The target is a phage gp6-like head-tail connector protein from Bacillota. Its site combines a largely hydrophobic helical surface, edged with charges, and a neighboring loop.

Target sequence: MDQELVSRIAATAKSDLQLPDEQLPTIERYVKRAISRILVFCGREDFPPPLEDVAAQIVEDMLRADQVAPSENDVASVTRGDTSISYRDKANSLKETVAFVKNYESQLIPFKRMKLPKDCPP

Starting nanobody: QVQLQESGGGVVGPGGSLRLACAFSGRNVVIIRMAWFRQTPGEERDFVAAISLLTDSTSYGDFVEGRFTITRDNAKNTVNLQMNFLKPEDTADYYCAAEALNLDLPLEEYWGQGTQVTVSS

In silico complex, binder last:
């Protein structure tokens, strides 16, 4: 992961949300996750510069969702669900991925490379 | 996991219309995006149209310029391509494609066998 890219997107998200410097390690974790999901969705290994603003928006949305609801503390606060954590983790992973695609595909599709089948000749 | 069957191809005169359909089914996946591509012999496949099954957002290739419309029919599990004002240059094999989600990214891609569209004078 290109650290300069991570730092630029994190600085944008931090500035836009007026977050303190002490949050920067947390912001960078979300940035790395967002970059990885964007690259995989788009089928790319390179990160085009216009995607930096899209990534910053995604990170800001993630930070708002989590920081507005001081959240997750939460396995402790949802006591009755503990026995099903593994099953819930898989169901939540699918739901999170569907939500990611639903929320951002319109912004990401211009950068998406449609890969031809593996046996496609030139 | 995903099966696609195109229909509706045929022969039509210039300025005519055709409606292509793609019946889709999938097991153990969530199909999230359907698309049409076309191909003439000796050329690469061209993007025609796509629709999100999550948002109904649509997109079109540049050459379409308002002549084609992609829609979905949830009751029949089909995606349709209404093609109006057809030109000889629209002659091609038209392929339905699907992008599906198993559990997480990346999306898996599936392709139909194609249906021929011929626009002749």
């Amino acid at each position: 992961m290109d650290q300069e890219l991570v730092s630029r997107i994190a600085a944008t998200a931090k500035s836009d949300l007026q977050l303190p410097d002490e949050q920067l390690p947390t912001i960078e974790r979300y940035v790395k996750r967002a970059i990885s999901r964007i690259l995989v969705f788009c089928g790319r290994e390179d990160f085009p510069p216009p995607l930096e603003d899209v990534a910053a928006q995604i990170v800001e949305d993630m930070l708002r969702a989590d920081q507005v609801a001081p959240s997750e503390n939460d396995v402790a606060s949802v006591t009755r669900g503990d026995t099903s954590i593994s099953y819930r983790d898989k169901a939540n992973s699918l739901k999170e991925t569907v939500a990611f695609v639903k929320n951002y595909e319109s912004q990401l599709i211009p950068f998406k490379r449609m890969k031809l089948p593996k046996d496609c000749p030139p | 996991q995903v099966q696609l069957q195109e229909s509706g191809g045929g022969v039509v005169g210039p300025g005519g219309s055709l409606r292509l359909a793609c019946a889709f089914s999938g097991r153990n996946v969530v199909i999230i995006r359907m698309a049409w591509f076309r191909q003439t012999p000796g050329e690469e496949r061209d993007f025609v149209a796509a629709i999100s099954l999550l948002t109904d957002s649509t997109s079109y290739g540049d050459f379409v310029e308002g002549r084609f419309t992609i829609t979905r029919d949830n009751a029949k599990n089909t995606v349709n391509l209404q093609m109006n004002f057809l030109k000889p240059e629209d002659t091609a094999d038209y392929y339905c494609a699907a992008e599906a989600l198993n559990l997480d990214l990346p999306l898996e891609e599936y392709w139909g066998q194609g249906t021929q569209v011929t626009v002749s004078s």

All structures and outcomes here are computed, not measured. Numbering runs sequentially along each chain, with no antibody scheme. Each step modifies the template, the best design so far. Replaced residues are always the binder's, and the partners they touch are the target's.

The first step puts aspartate in place of Asn28, which has no stable partner, and tyrosine in place of Glu109, which grazes Met114 and Lys115. The predicted effect on binding is favorable, and this becomes the template. Asp28 stays free, Tyr109 hydrogen-bonds to Lys112, and the binder's Trp111 gains Leu116 and Cys120. A snugger fit against the target's loop may explain the gain.

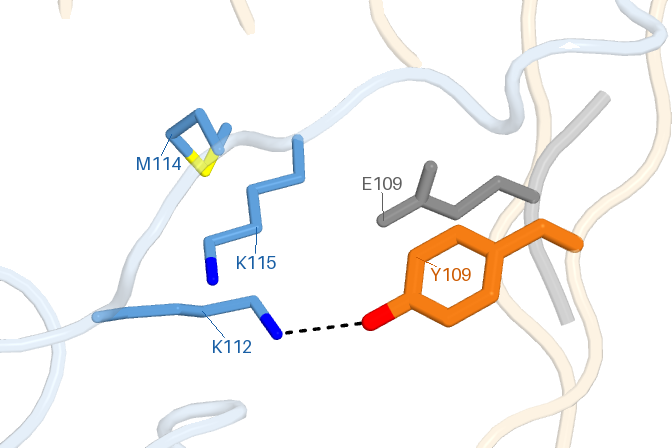
Tyrosine (orange) in place of Glu109 (gray), with target Lys112, Met114 and Lys115 (blue). Throughout, dashed lines are the polar contacts of just the one model drawn; only those that persist from model to model count as bonds in the text.

Next come glycine in place of CDR1's Val30, which rests on Leu94; isoleucine in place of CDR3's Leu101, on Thr97 and Val98; and glutamate in place of Asp104, which pairs with Arg37 and hydrogen-bonds to Thr97. The binder is predicted to be far looser than the template. Ile101 contacts Phe41 and Thr97, but Gly30 only grazes Leu94 and Glu104 holds nothing. Both lost packing and lost polar bonds probably contribute.

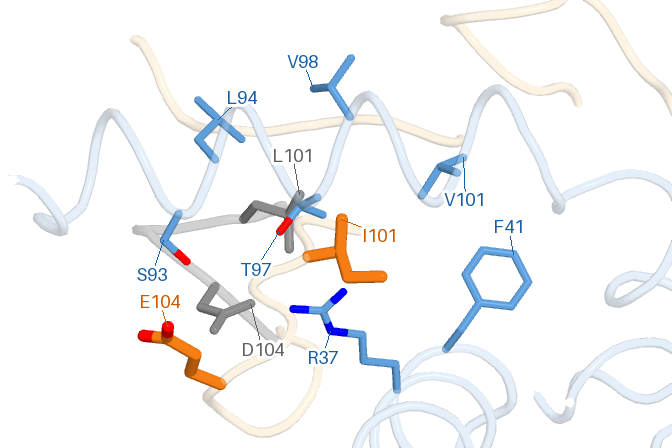
Isoleucine in place of Leu101 and glutamate in place of Asp104, with target Arg37, Phe41 and Thr97.

Glutamate in place of Asp104 returns, now with serine in place of Arg33, which pairs with Glu105 and lies against Ile109 and Lys112. Due to these replacements, the modelled interaction is severely undermined. Ser33 has no partner, Glu104 merely brushes Ser93, and the binder's Tyr109 loses its hydrogen bond. Glutamate keeps aspartate's charge but may be too long here.

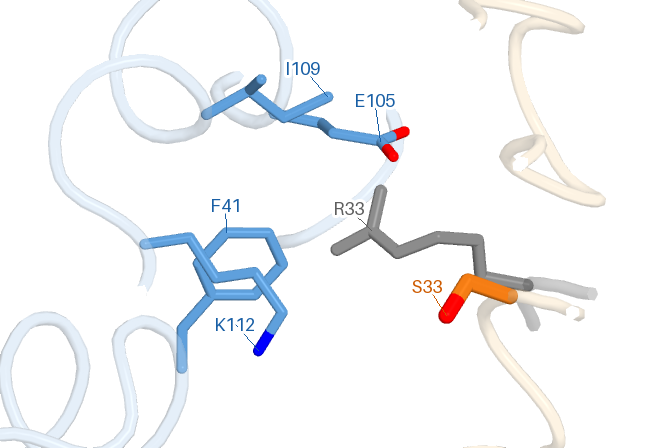
Serine in place of Arg33, with target Glu105, Ile109 and Lys112.

Serine in place of Arg33 then joins leucine in place of Ile32, which contacts Val101, and arginine in place of Pro106, which skims Val40. Here the trio raises predicted binding and becomes the template. The pose shifts: Leu32 meets Phe41, while Ser33 and Arg106 have no stable partners. The binder's Asp28 and Leu103 gain Tyr87, its Val30 gains Val98, and its Asp104 trades Arg37 for Lys90. The new seating may help, as may removing Arg33's positive charge from beside Lys112.

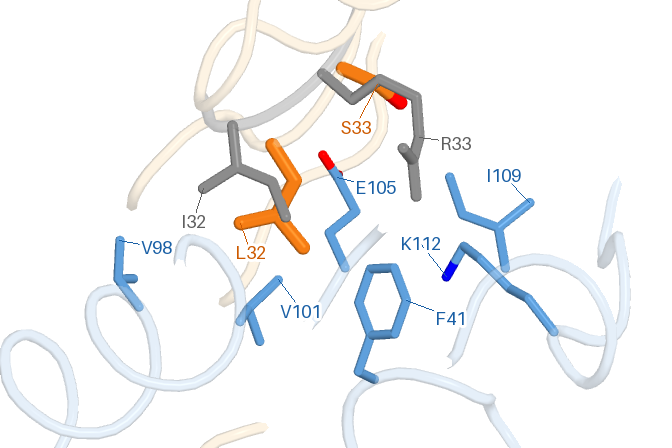
Serine in place of Arg33 and leucine in place of Ile32, with target Phe41, Val101, Glu105 and Lys112.

The next step puts methionine in place of CDR2's Leu54, which covers Val98, Val101 and Lys102; phenylalanine in place of Leu105, on Leu94; and methionine in place of Leu107, which skims Val40, Phe41, Gly43 and Lys112. The computed effect is unfavorable. In a shifted pose, Met54 reaches Phe41 and Ile109, Phe105 meets Arg37, Thr97 and Phe100, and Met107 contacts Phe41. This packing apparently cannot repay lost hydrogen bonds to the target's Tyr87 and Glu105.

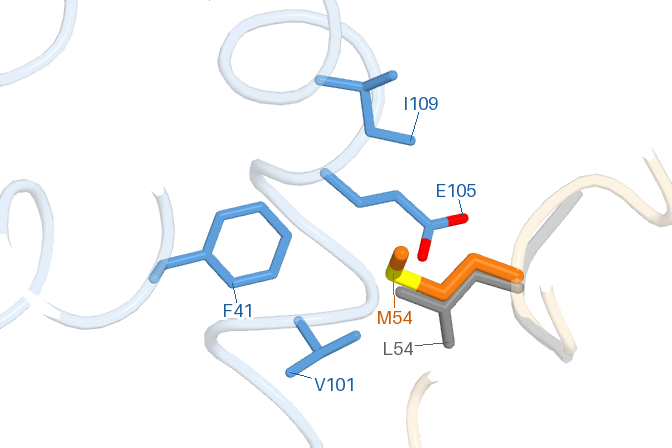
Methionine in place of Leu54, with target Phe41 and Ile109, the old binder laid onto the new pose.

Threonine in place of Ser52, which hydrogen-bonds to Glu105, accompanies isoleucine in place of Leu54. The binder is expected to be looser than the template. Thr52 keeps the bond, but Ile54 misses Val98, and the binder's Tyr109 leaves Pro117. Branching near the backbone may fit this helix less well.

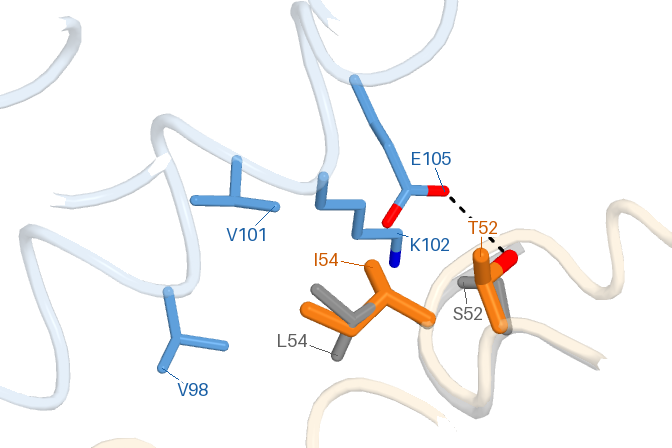
Isoleucine in place of Leu54 and threonine in place of Ser52, with target Val98, Val101, Lys102 and Glu105.

Arginine in place of Asp104, Lys90's salt-bridge partner, comes with glutamine in place of the lightly engaged Leu107. Due to this pair, the predicted interaction is greatly weakened. Gln107 hydrogen-bonds to the backbone of Val40 and Phe41, but Arg104 finds no partner. Reversing the charge near a lysine plausibly outweighs those bonds.

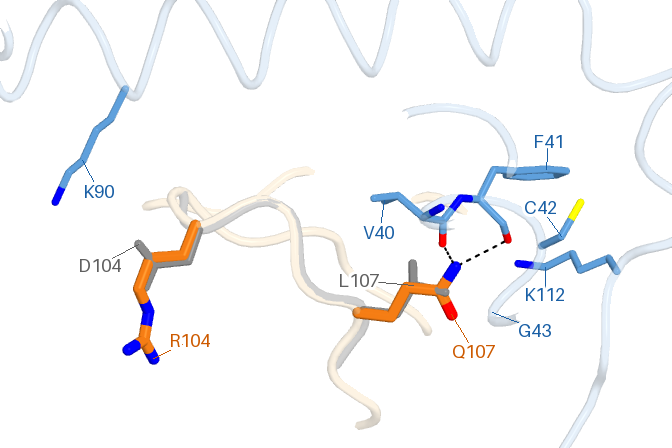
Glutamine in place of Leu107 and arginine in place of Asp104, with target Val40, Phe41 and Lys90.

Next are tyrosine in place of Leu32, on Phe41, and changes to both hydrogen-bond partners of Glu105: asparagine in place of Ser52 and aspartate in place of Thr55. Here predicted binding falls sharply. No reliable pose emerges, so crowding by tyrosine and repulsion between Asp55 and the target's Glu105 remain guesses.

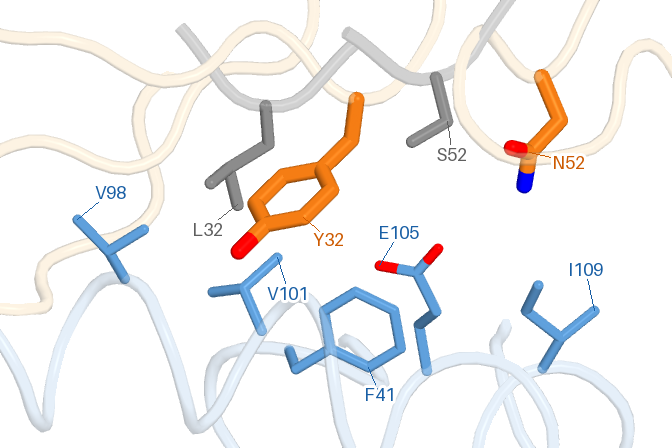
Tyrosine in place of Leu32 and asparagine in place of Ser52, with target Phe41 and Glu105.

Another step puts asparagine in place of Asp28, which hydrogen-bonds to Tyr87; serine in place of Val30, on Leu94 and Val98; and aspartate in place of Tyr109, on Lys115 and Pro117. The predicted effect is strongly unfavorable. The pose is too uncertain to read, though losing nonpolar surface at two separate patches could be responsible.

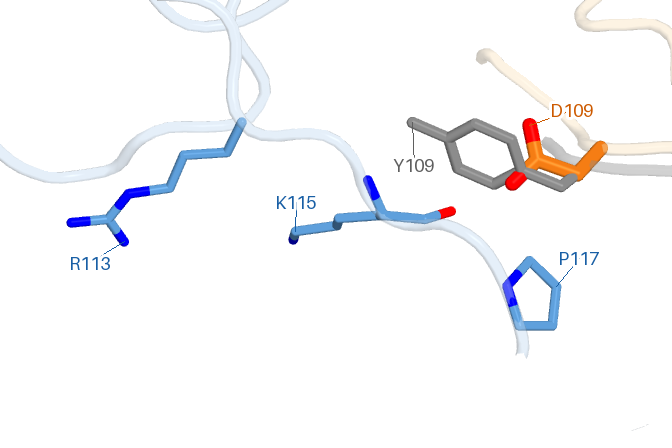
Aspartate in place of Tyr109, laid onto the template's pose, with target Lys115 and Pro117.

Glutamate in place of Tyr109 comes with asparagine in place of Ser33 and glycine in place of Ser57, both serines lacking stable partners. The binder is modelled as looser than the template. Asn33 brushes Glu105, Lys112 and Leu116, Gly57 stays free, and Glu109 keeps Lys115 but loses Pro117. An aromatic ring probably suits that proline better.

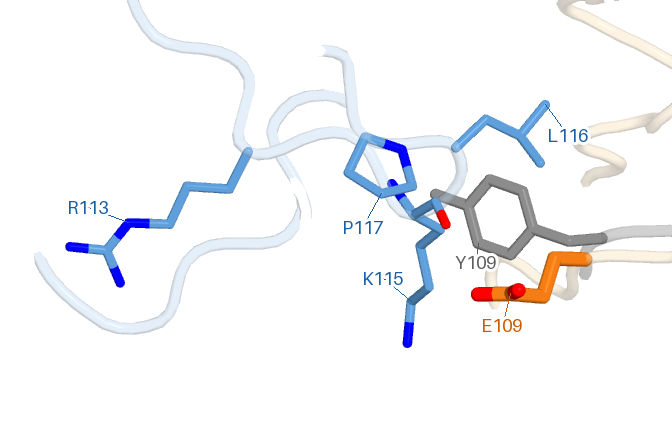
Glutamate in place of Tyr109, with target Lys115 and Pro117.

Within CDR3, glycine goes in place of both Leu103, which covers Tyr87, Lys90 and Ala91, and Asp104, Lys90's partner, with valine in place of Leu107. Due to these changes, the computed interaction is badly undermined. Val107 contacts Val40, but Gly103 only grazes Leu94 and the salt bridge disappears. Adjacent glycines likely loosen the loop as well as removing its grip.

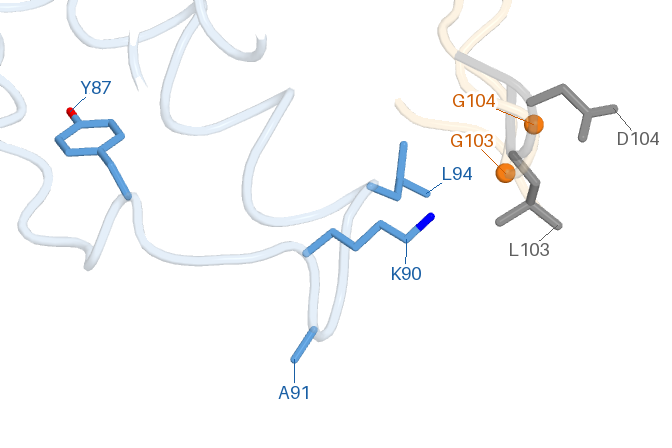
Glycine in place of Leu103 and Asp104, with target Tyr87, Lys90 and Ala91.

Tryptophan goes in place of both Leu103, on the helix at Tyr87, and Tyr109, on the loop at Lys115. Here the pair lowers predicted binding. Trp103 covers Lys90, Ala91 and Leu94, and Trp109 covers Met114 and Pro117. The hydrogen bond to Tyr87 and salt bridge to Lys90 vanish, suggesting that bulk displaces polar neighbors.

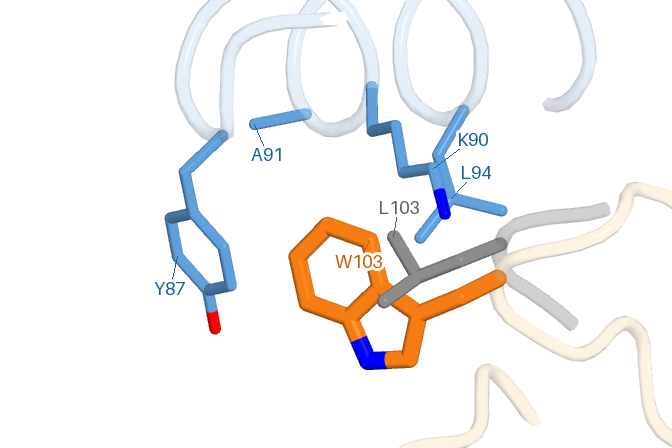
Tryptophan in place of Leu103, with target Tyr87, Lys90, Ala91 and Leu94.

Glutamine in place of Leu105, on Leu94, joins asparagine in place of Leu107, near Val40 and Phe41. The modelled effect is strongly unfavorable. Gln105 hydrogen-bonds to Ser93 and Thr97, while Asn107 remains marginal. Such bonds may only replace those made with water, leaving the lost hydrophobic contact uncompensated.

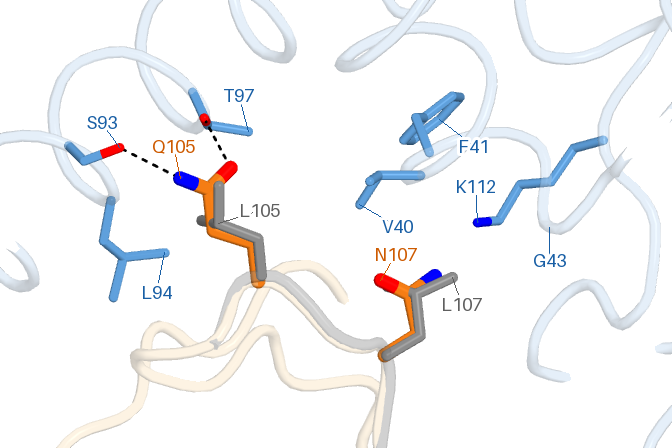
Glutamine in place of Leu105 and asparagine in place of Leu107, with target Phe41, Ser93, Leu94 and Thr97.

Then come threonine in place of Val30 and alanine in place of Leu54, two residues touching Val98, plus valine in place of Asp104, Lys90's partner. The binder is predicted to be far looser than the template. No dependable pose shows why, but reduced hydrophobic cover and a missing charge are plausible causes.

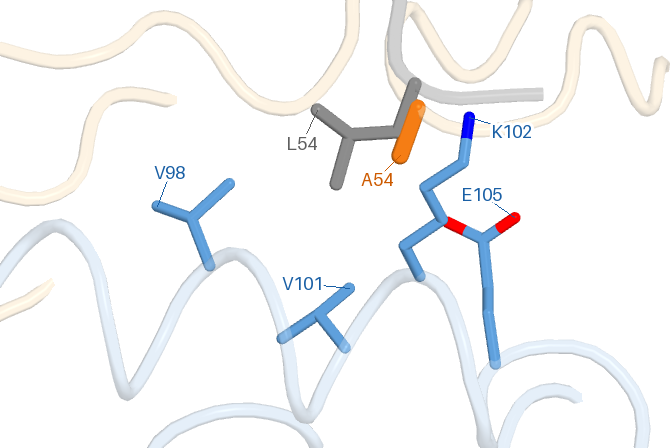
Alanine in place of Leu54, with target Val98, Val101 and Lys102.

Arginine goes in place of both Ser52 and Leu54, which face the helix from Val98 to Glu105, with serine in place of Asp104. Due to this combination, the predicted interaction is severely weakened. Contacts cannot be assigned, though long cations may fit poorly beside the target's valines and Lys102.

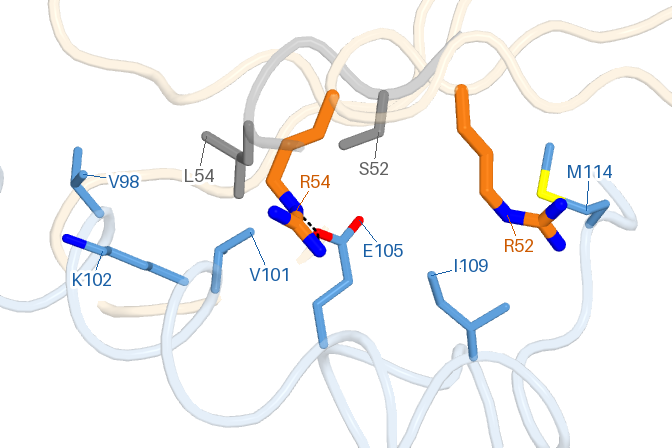
Arginine in place of Leu54 and Ser52, with target Val98, Val101, Lys102 and Glu105.

Valine in place of Asn102, which grazes Leu94, accompanies phenylalanine in place of the salt-bridging Asp104. Here computed binding drops steeply. Val102 has no partner, and Phe104 meets Arg37, Glu96, Thr97 and Phe100 in a shifted pose. The binder's Asp28, Val30 and Leu54 lose Tyr87, Leu94 and Val98 respectively, which probably compounds the loss of the salt bridge.

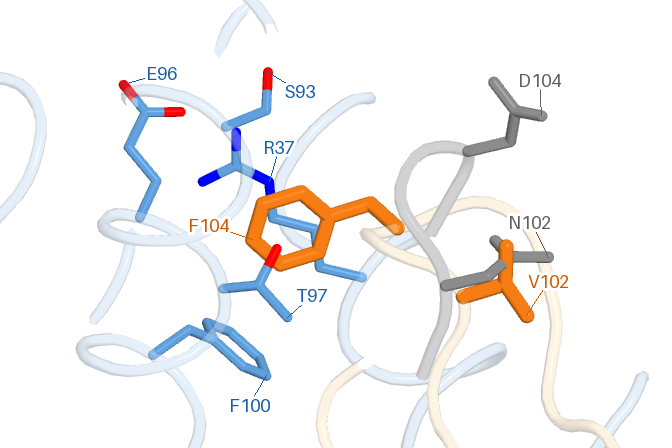
Phenylalanine in place of Asp104 and valine in place of Asn102, with target Arg37 and Phe100, the old binder laid onto the new pose.

Methionine goes in place of both Leu32, on Phe41, and Leu103, on Tyr87, Lys90 and Ala91. The predicted effect is roughly neutral, and the template stays. Met32 moves to Val101 while Met103 keeps the same partners, suggesting that a flexible hydrophobe of similar size is tolerated.

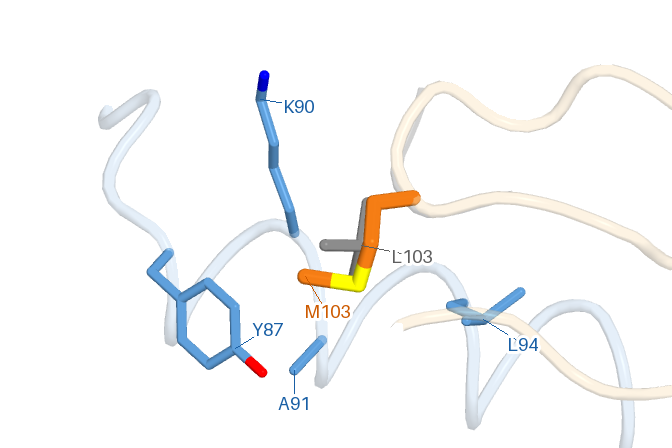
Methionine in place of Leu103, with target Tyr87, Lys90 and Ala91.

Tyrosine in place of Thr55, which hydrogen-bonds to Glu105, joins replacements at two lightly engaged positions: valine in place of Asn102 and phenylalanine in place of Leu107. The binder is expected to be far looser than the template. Without a trustworthy pose, crowding by the rings is only a possibility.

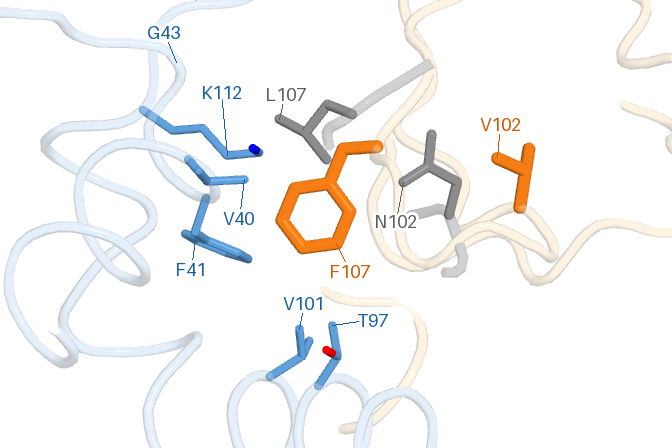
Phenylalanine in place of Leu107 and valine in place of Asn102, with target Val40, Phe41 and Thr97.

The best design is the template from the fourth step, carrying Asp28, Leu32, Ser33, Arg106 and Tyr109. It is predicted to bind far better than the start, with moderate confidence in its interface.

Final sequence: QVQLQESGGGVVGPGGSLRLACAFSGRDVVILSMAWFRQTPGEERDFVAAISLLTDSTSYGDFVEGRFTITRDNAKNTVNLQMNFLKPEDTADYYCAAEALNLDLRLEYYWGQGTQVTVSS

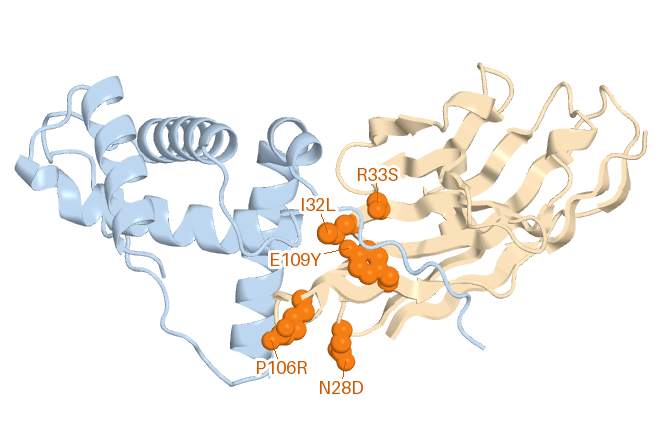
The final complex, with the target pale blue, the binder pale orange and side chains that differ from the start as orange spheres.

Because replacements always come in groups, preferences at single positions are inferences. Against the target's helices, the predictions favor moderately sized hydrophobes: the binder's Val30, Leu32, Leu54, Leu101, Leu103 and Leu105, with methionine tolerated at 32 and 103. Around these they favor short polar side chains, with binder Ser52 and Thr55 facing Glu105, Asp28 facing Tyr87, and Asp104 facing Lys90. Along the target's loop, the binder's aromatic Tyr109 and Trp111 cover Pro117, while its unvaried Glu44 and Glu99 pair with Lys118 and Lys112. The predictions disfavor shrinking the hydrophobic contacts or making them polar, adding bulk beside the hydrogen bonds, and giving up Asp104, since every variant without it fares far worse.